Q: A lysine on one of the target's helices sits between both chains of this antibody Fv. The target is the protein component of ribonuclease P from an unclassified Rickettsiales bacterium.

Target: MSLNKIKKNSDYALVFKHGKYLNLESFTIQYYNKTSTNLHKSTRFGIIASRKVGNSIKRNLAKRRIRALIVSLQSLFQNGYDYILIAKKKVIDMKFDCLSLELSNGLKKIKLIEK

Starting Fv: VH: DVQLQESGPSLVKPSQTLSLTCSVTGDEIIRYFMSWIRKFPGNRLEYMGYVILNAYSGYNPSLKSRISITRDTSKNQYYLDLNSVTTEDTATYYCANLKNDYWGQGTLVTVSA VL: DIVLTQSPATLSVTPGNSVSLSCRASQSVGNRLHWYQQKSHESPRLLIKFVSQRASGIPSRFSGSGSGTDFTLSINSVETEDFGMYFCQQDYSFLDTFGGGTKLEIK

A model of the two together, with the target as the first chain:
């Protein structure tokens, strides 16, 4: 399954400008509820890995691991949201199942905040 | 706790470039949507522009040919450059994250020959 | 860009009385209309977000209402600490704009 990606720079900016965030050990989740807007309401994803993660090889690895996490946990992402996951260095150092548990718990916490 | 602090010259000559730095302490820069706002002597506020984490920037059209807003995530610093200033650019300059209600204390910049 | 017009420019009030401040947008901003307070020698402070939601720590005497293009900030029983400037701000468009401000002063 391919991810529905955030494509426009202005749409990325809206998530940072108008959205909320949850800071975790391996990544930060930026999220923006579009359900009360005039915007297209399909759920979309962005992935950011900065030089703090490492060189280009490590950054690409971080992005691949995050894509896999999103696909595996897709049912926990809320409809009508734009999400941006920002990799920290632990994304490439931690076991995948530890990352999965961390993201799963984070997404459940976001559902409680947004309730 | 988050603190924003503006720094730079308090006096700039006409036709020069005004350069200001916003230093951030006590928070993660990864959620930063940082804006620059200025207050003119008549208490009017003007939104100048913004920069976001992956260097996406947007500017007030009235300033677009003269303004640059950038950041250095390794230093937790944000920068404002305003070229070719005139006396009409005299104002108090703020860096701010409006969504989270974080404002710097402001720095008065006077443009005078 | 979206122009926000605030009225009145100056409002004189005796402490204890109630006031209303107006903000009108040149086009609809949905619910993305926010109110800031700026006291002398201070940075602006968020009072009301999304038309009617008080920001953290803001006293209940402040309230907001309105929709679309017409918005009101109400202050019930004005206190001496409330004097200063009040700005509306929109972030519906990508470029934020501020209103011209209303100065609240002692009568």
């Amino acid at each position: 399954m391919s991810l529905n990606k955030i494509k426009k720079n202005s749409d990325y900016a809206l998530v940072f400008k108008h959205g909320k965030y949850l800071n975790l050990e391996s990544f930060t989740i930026q999220y923006y509820n579009k359900t009360s807007t005039n915007l297209h309401k399909s759920t979309r994803f962005g992935i950011i890995a900065s030089r703090k993660v490492g060189n280009s090889i490590k950054r690409n690895l971080a992005k691949r691991r995050i894509r896999a996490l999103i696909v595996s946990l897709q049912s926990l992402f809320q409809n009508g949201y734009d999400y941006i996951l920002i990799a920290k260095k632990k994304v490439i150092d931690m076991k995948f199942d530890c990352l999965s548990l961390e993201l799963s718990n984070g997404l459940k916490k976001i559902k409680l905040i947004e309730k | 706790d988050v603190q924003l602090q503006e720094s730079g010259p308090s006096l700039v000559k006409p036709s020069q470039t005004l350069s200001l730095t916003c230093s951030v302490t006590g928070d993660e820069i990864i959620r930063y949507f940082m804006s620059w706002i200025r207050k003119f002597p008549g208490n009017r506020l003007e939104y100048m522009g913004y920069v976001i984490l992956n260097a996406y920037s947007g500017y007030n059209p009235s300033l677009k040919s003269r303004i640059s807003i950038t950041r250095d995530t390794s230093k937790n610093q944000y920068y404002l450059d305003l070229n070719s200033v005139t006396t009409e650019d005299t104002a108090t300059y703020y860096c701010a994250n409006l969504k989270n209600d974080y404002w710097g204390q402001g720095t008065l910049v006077t443009v005078s020959a | 860009d979206i122009v926000l017009t605030q009225s009145p420019a100056t409002l004189s009030v005796t402490p204890g009385n109630s006031v209303s401040l107006s903000c009108r947008a040149s086009q609809s901003v949905g619910n993305r209309l926010h109110w800031y307070q700026q006291k002398s020698h201070e940075s602006p402070r968020l009072l009301i977000k999304f038309v009617s939601q008080r920001a953290s720590g803001i006293p209940s005497r402040f309230s907001g209402s309105g929709s679309g293009t017409d918005f009101t900030l109400s202050i019930n029983s004005v206190e001496t600490e409330d004097f200063g400037m009040y700005f509306c701000q929109q972030d519906y468009s990508f470029l934020d704009t501020f209103g011209g401000g209303t100065k609240l002063e002692i009568k």

A: That lysine is K17. HC and LC mark the antibody's heavy- and light-chain residues, unmarked residues are the target's, and numbering is sequential along each chain. All structures and binding effects here are computed, not measured.

Q: Take the starting Fv as the template. HC Y56 touches N9 and Y12 and hydrogen-bonds to N9. Does HC Y56→D undermine binding?

A: No, it is predicted to keep pace. Aspartate touches only N9, so the ring and its hydrogen bond seem dispensable.

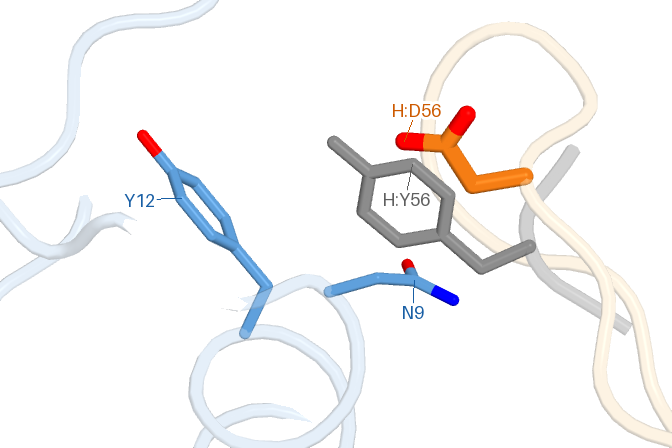
HC Y56→D near N9 and Y12, with the old side chain gray, the new one orange and target residues blue. Each close-up shows one of several predicted models, with close polar atoms joined by dashes; the text follows the consensus of the predictions, so the two can differ.

Q: HC F33 rests against K17. Would HC F33→D be an upgrade?

A: No, a predicted downgrade, with no reliable pose. Even beside a lysine, charge may be a poor substitute for nonpolar surface.

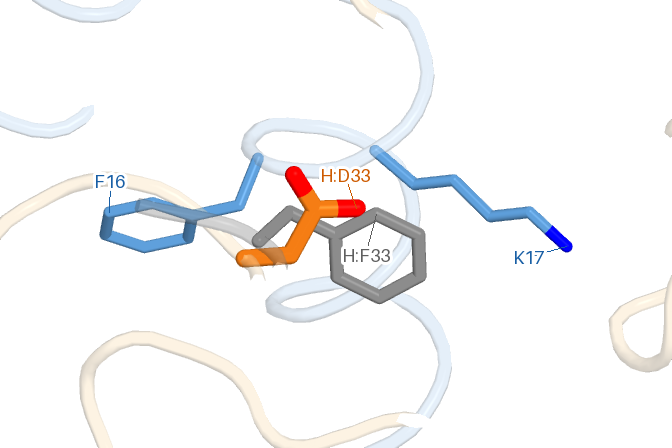
HC F33→D laid onto the earlier design's pose, with F16 and K17.

Q: The backbone of LC D91 hydrogen-bonds to H18. Would I regret ordering LC D91→T?

A: Not really; predicted binding is about unchanged. The pose shifts and threonine leans on H18, perhaps offsetting the lost bond.

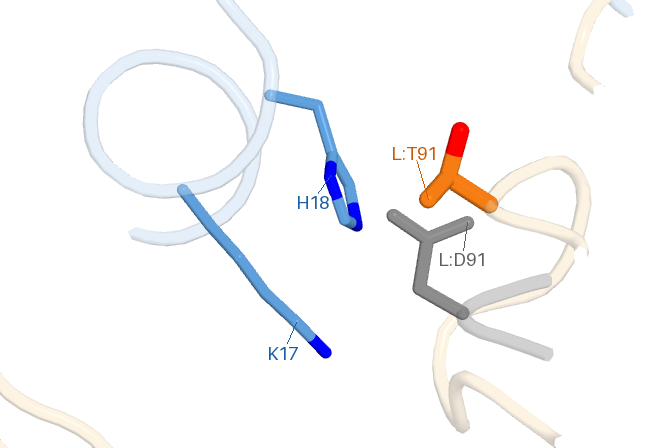
LC D91→T with K17 and H18.

Q: LC Y92 has no steady target contact. Does LC Y92→F undermine the template?

A: No, modelled binding keeps pace despite a shifted pose. Phenylalanine makes no lasting contact either, so the hydroxyl probably contributes little.

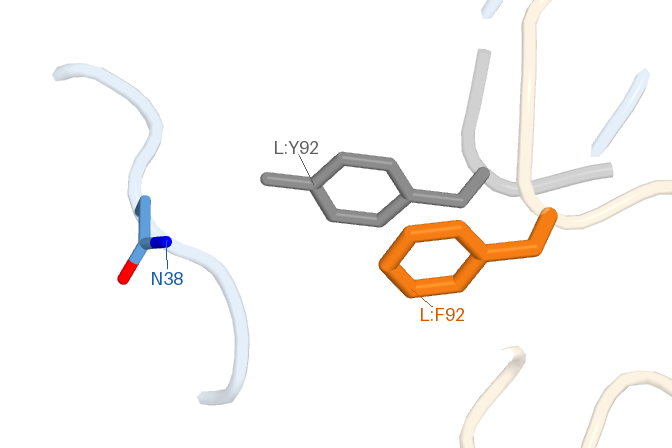
LC Y92→F with N38.

Q: Suppose someone swaps in HC F33→Q/LC Y92→S, replacing the ring against K17 and that idle tyrosine. An upgrade?

A: No, a computed downgrade, without a dependable pose. Polar glutamine may suit HC 33 poorly, though the two edits can't be separated.

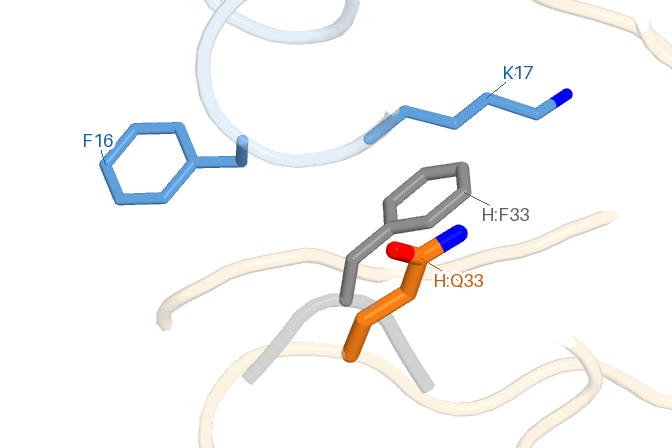
HC F33→Q with F16 and K17.

Q: HC I52 touches A13 and F16, while LC R32 lies against H18 and hydrogen-bonds to it. Would I regret HC I52→V/LC R32→T?

A: Probably; predicted binding gets worse, and no clear pose emerges. Either shorter side chain might fall short of its partners.

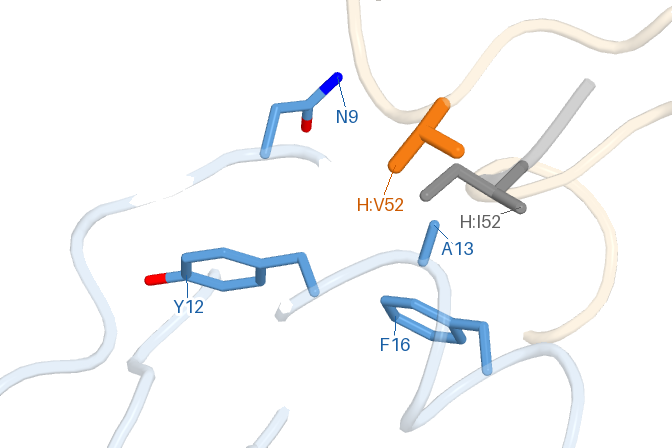
HC I52→V with N9, Y12, A13 and F16.

Q: LC F94 covers S10, A13 and L14, and its backbone hydrogen-bonds to K17, which LC L95 grazes. Does LC F94→D/LC L95→I undermine that?

A: Yes, it is predicted to undermine binding, leaving the pose uncertain. Charge on a largely nonpolar patch is a plausible cause, but neither edit is isolated.

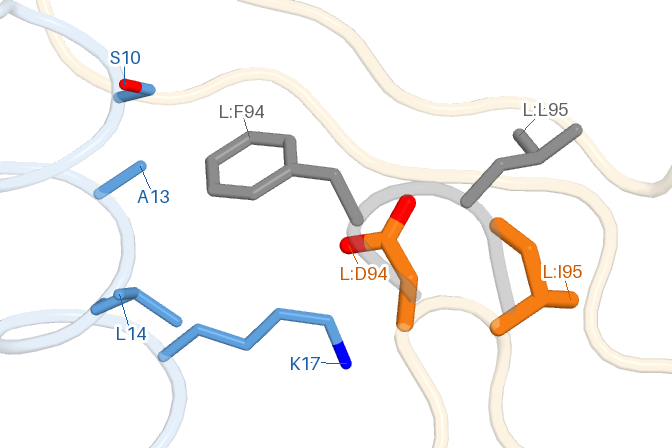
LC F94→D/LC L95→I with S10, A13, L14 and K17.

Q: Back to the ring against K17: would HC F33→L be an upgrade?

A: Yes, a large predicted upgrade, and this design becomes the template. The pose shifts, leucine contacts both F16 and K17, and HC Y47 gains a hydrogen bond to K17. A smaller side chain that stays hydrophobic seems to fit this helix better.

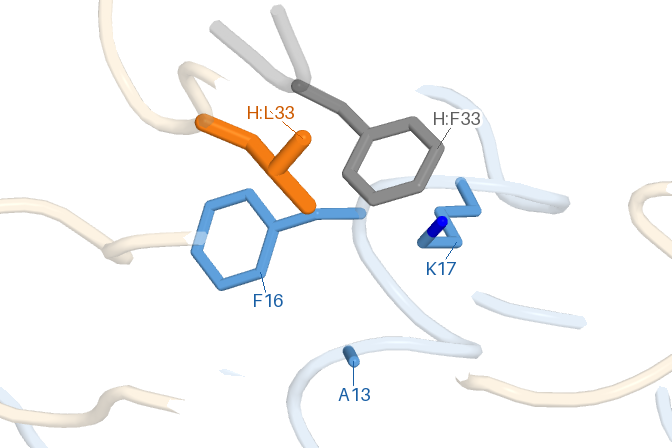
HC F33→L with A13, F16 and K17.

Q: HC I29 now contacts Y21 and N23, while LC Y92 brushes L14, H18 and N38. Would I regret HC I29→M/LC Y92→F?

A: Probably; modelled binding gets worse. Methionine keeps both partners and adds T28, while phenylalanine still brushes L14 and H18. These contacts don't explain the decline.

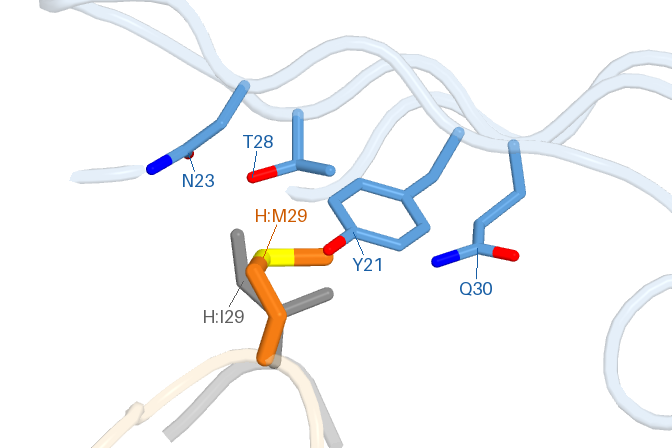
HC I29→M with Y21, N23, T28 and Q30.

Q: LC D96 forms a salt bridge with K17. Does LC D96→N undermine the template?

A: Yes, predicted binding falls sharply. Asparagine hardly reaches K17, and HC L33 loses F16. Since the two side chains are similar in size, the negative charge is probably what matters.

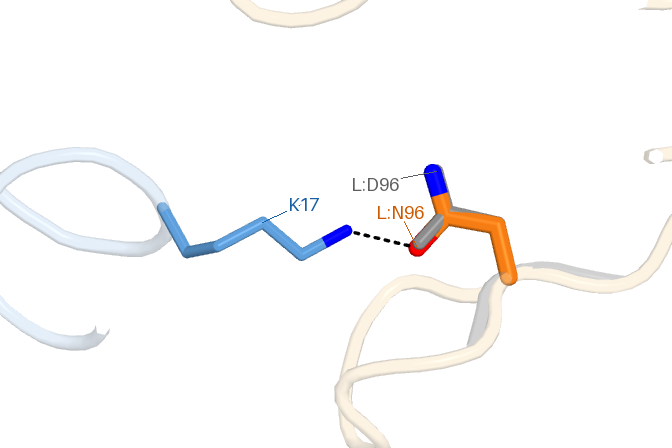
LC D96→N with K17, the old binder laid onto the new pose.

Q: HC R31 sits near the similarly charged K52, and the backbone of HC S57 hydrogen-bonds to N9. Would HC R31→G/HC S57→A be an upgrade?

A: Yes, a computed upgrade, and both edits join the template. Neither new residue holds a steady target contact in this design. Relieving repulsion from K52 may help, but neither edit can take the credit alone.

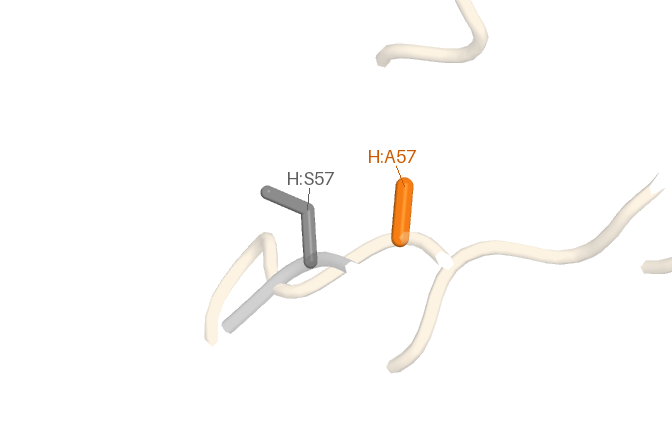
HC S57→A, with no target residue close enough to draw.

Q: HC L53 sits against I48 and I86 on the target's strands. Is HC L53→Y something I'd regret ordering?

A: No, it greatly improves predicted binding and becomes the template. Tyrosine contacts F16 and I48. In the shifted pose, HC I30 reaches I48 and S50 and HC E28 hydrogen-bonds to S50, while HC I29 leaves Y21 and N23. The larger ring plausibly helps by spanning helix and strand.

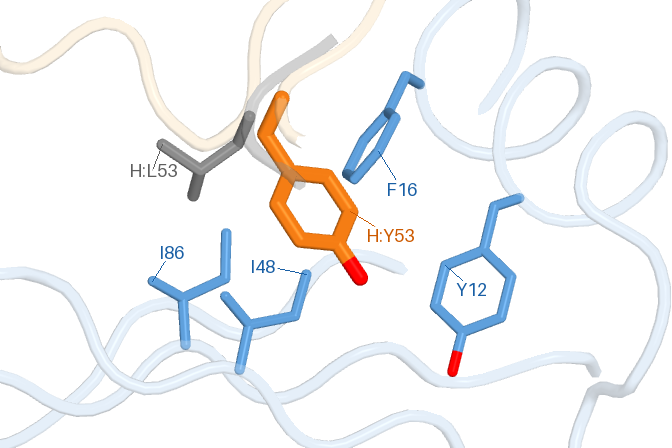
HC L53→Y with Y12, F16, I48 and I86.

Q: LC F94 now touches A13, L14 and K17, still with its backbone bond to K17. Does LC F94→L undermine binding?

A: No, it is expected to keep pace, and the template stays. Leucine covers S10, A13 and L14 and retains the backbone bond, suggesting that nonpolar bulk suffices without a ring.

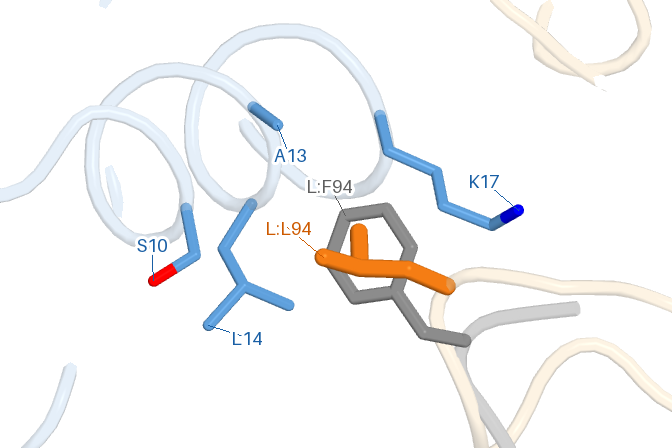
LC F94→L with S10, A13, L14 and K17.

Q: HC Y32 only skims F16. Suppose someone swaps in HC Y32→I. An upgrade?

A: No, a large predicted downgrade. Isoleucine presses against F16 and I86, but HC I30 loses I48 and S50, and HC E28 loses its bond to S50. The local gain may pull the loop from a better position.

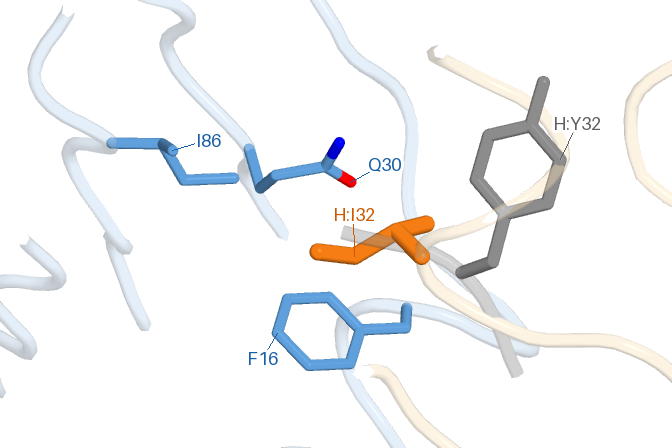
HC Y32→I with F16, Q30 and I86.

Q: LC R32 still lies against H18 and hydrogen-bonds to it. Would I regret LC R32→N?

A: Probably; computed binding gets far worse. Asparagine scarcely meets H18, and HC E28 and HC I30 lose those same contacts. Arginine's reach may steady the whole Fv's orientation.

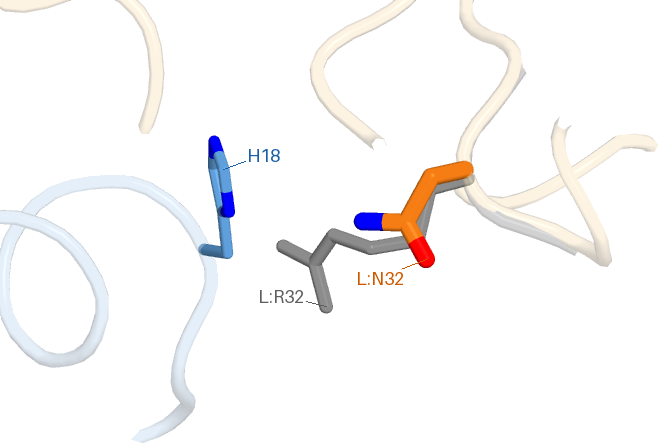
LC R32→N with H18, the old binder laid onto the new pose.

Q: HC N54 hydrogen-bonds to N9. Does HC N54→M undermine the template?

A: No, predicted binding keeps pace, and the template stays. Methionine touches N9, Y12, F16 and I48, but the hydrogen bond goes and HC Y53 loses F16. Gains and losses apparently cancel.

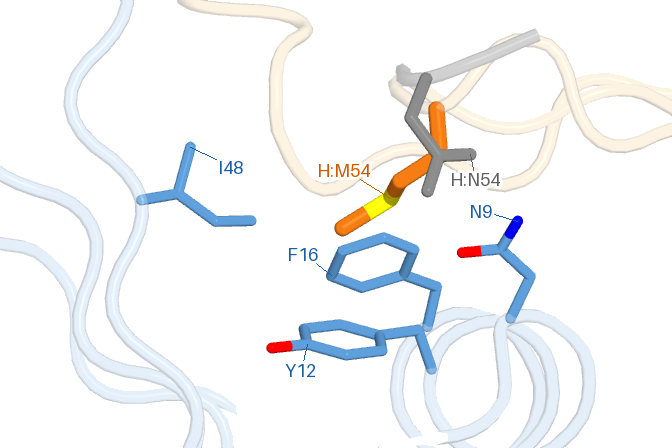
HC N54→M with N9, Y12, F16 and I48.

Q: Which design comes out best overall?

A: The one carrying HC R31→G/HC F33→L/HC L53→Y/HC S57→A, with LC unchanged. It is predicted to bind far better than the start, with a confidently modelled interface.

Its sequence: VH: DVQLQESGPSLVKPSQTLSLTCSVTGDEIIGYLMSWIRKFPGNRLEYMGYVIYNAYAGYNPSLKSRISITRDTSKNQYYLDLNSVTTEDTATYYCANLKNDYWGQGTLVTVSA VL: DIVLTQSPATLSVTPGNSVSLSCRASQSVGNRLHWYQQKSHESPRLLIKFVSQRASGIPSRFSGSGSGTDFTLSINSVETEDFGMYFCQQDYSFLDTFGGGTKLEIK

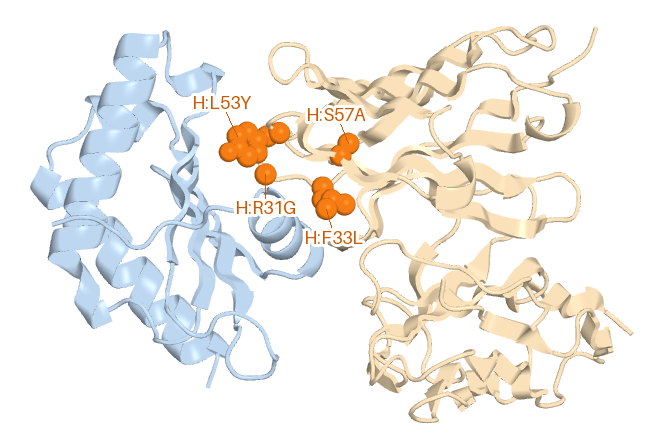
The whole final complex, with the target pale blue, the binder pale orange and side chains that differ from the start as orange spheres.

Q: So what does this target want from a binder?

A: The predictions favor hydrophobic cover for A13, F16 and the nearby strand residues I48 and I86. That means leucine at HC 33 and tyrosine at HC 53, alongside HC I30 and HC I52. At LC 94, either phenylalanine or leucine serves to cover A13 and L14.

They also favor two polar anchors: a negative charge at LC 96 for K17, and a long hydrogen-bonding arginine at LC 32 for H18. HC K99 adds hydrogen bonds to Q30 and the target's backbone, and HC N100 adds one to Y21, though no edit tests either. Small residues at HC 31 and HC 57 are favored as a pair, with the backbone of HC G31 bonding to Q30 in the final model.

The predictions argue against shortening LC R32, neutralizing LC D96 or putting aspartate at HC 33, and less directly against glutamine there or aspartate at LC 94. Nor do they reward extra contacts for their own sake: isoleucine at HC 32 touches more of the target than tyrosine does, yet its neighbors lose their hold and predicted binding drops steeply.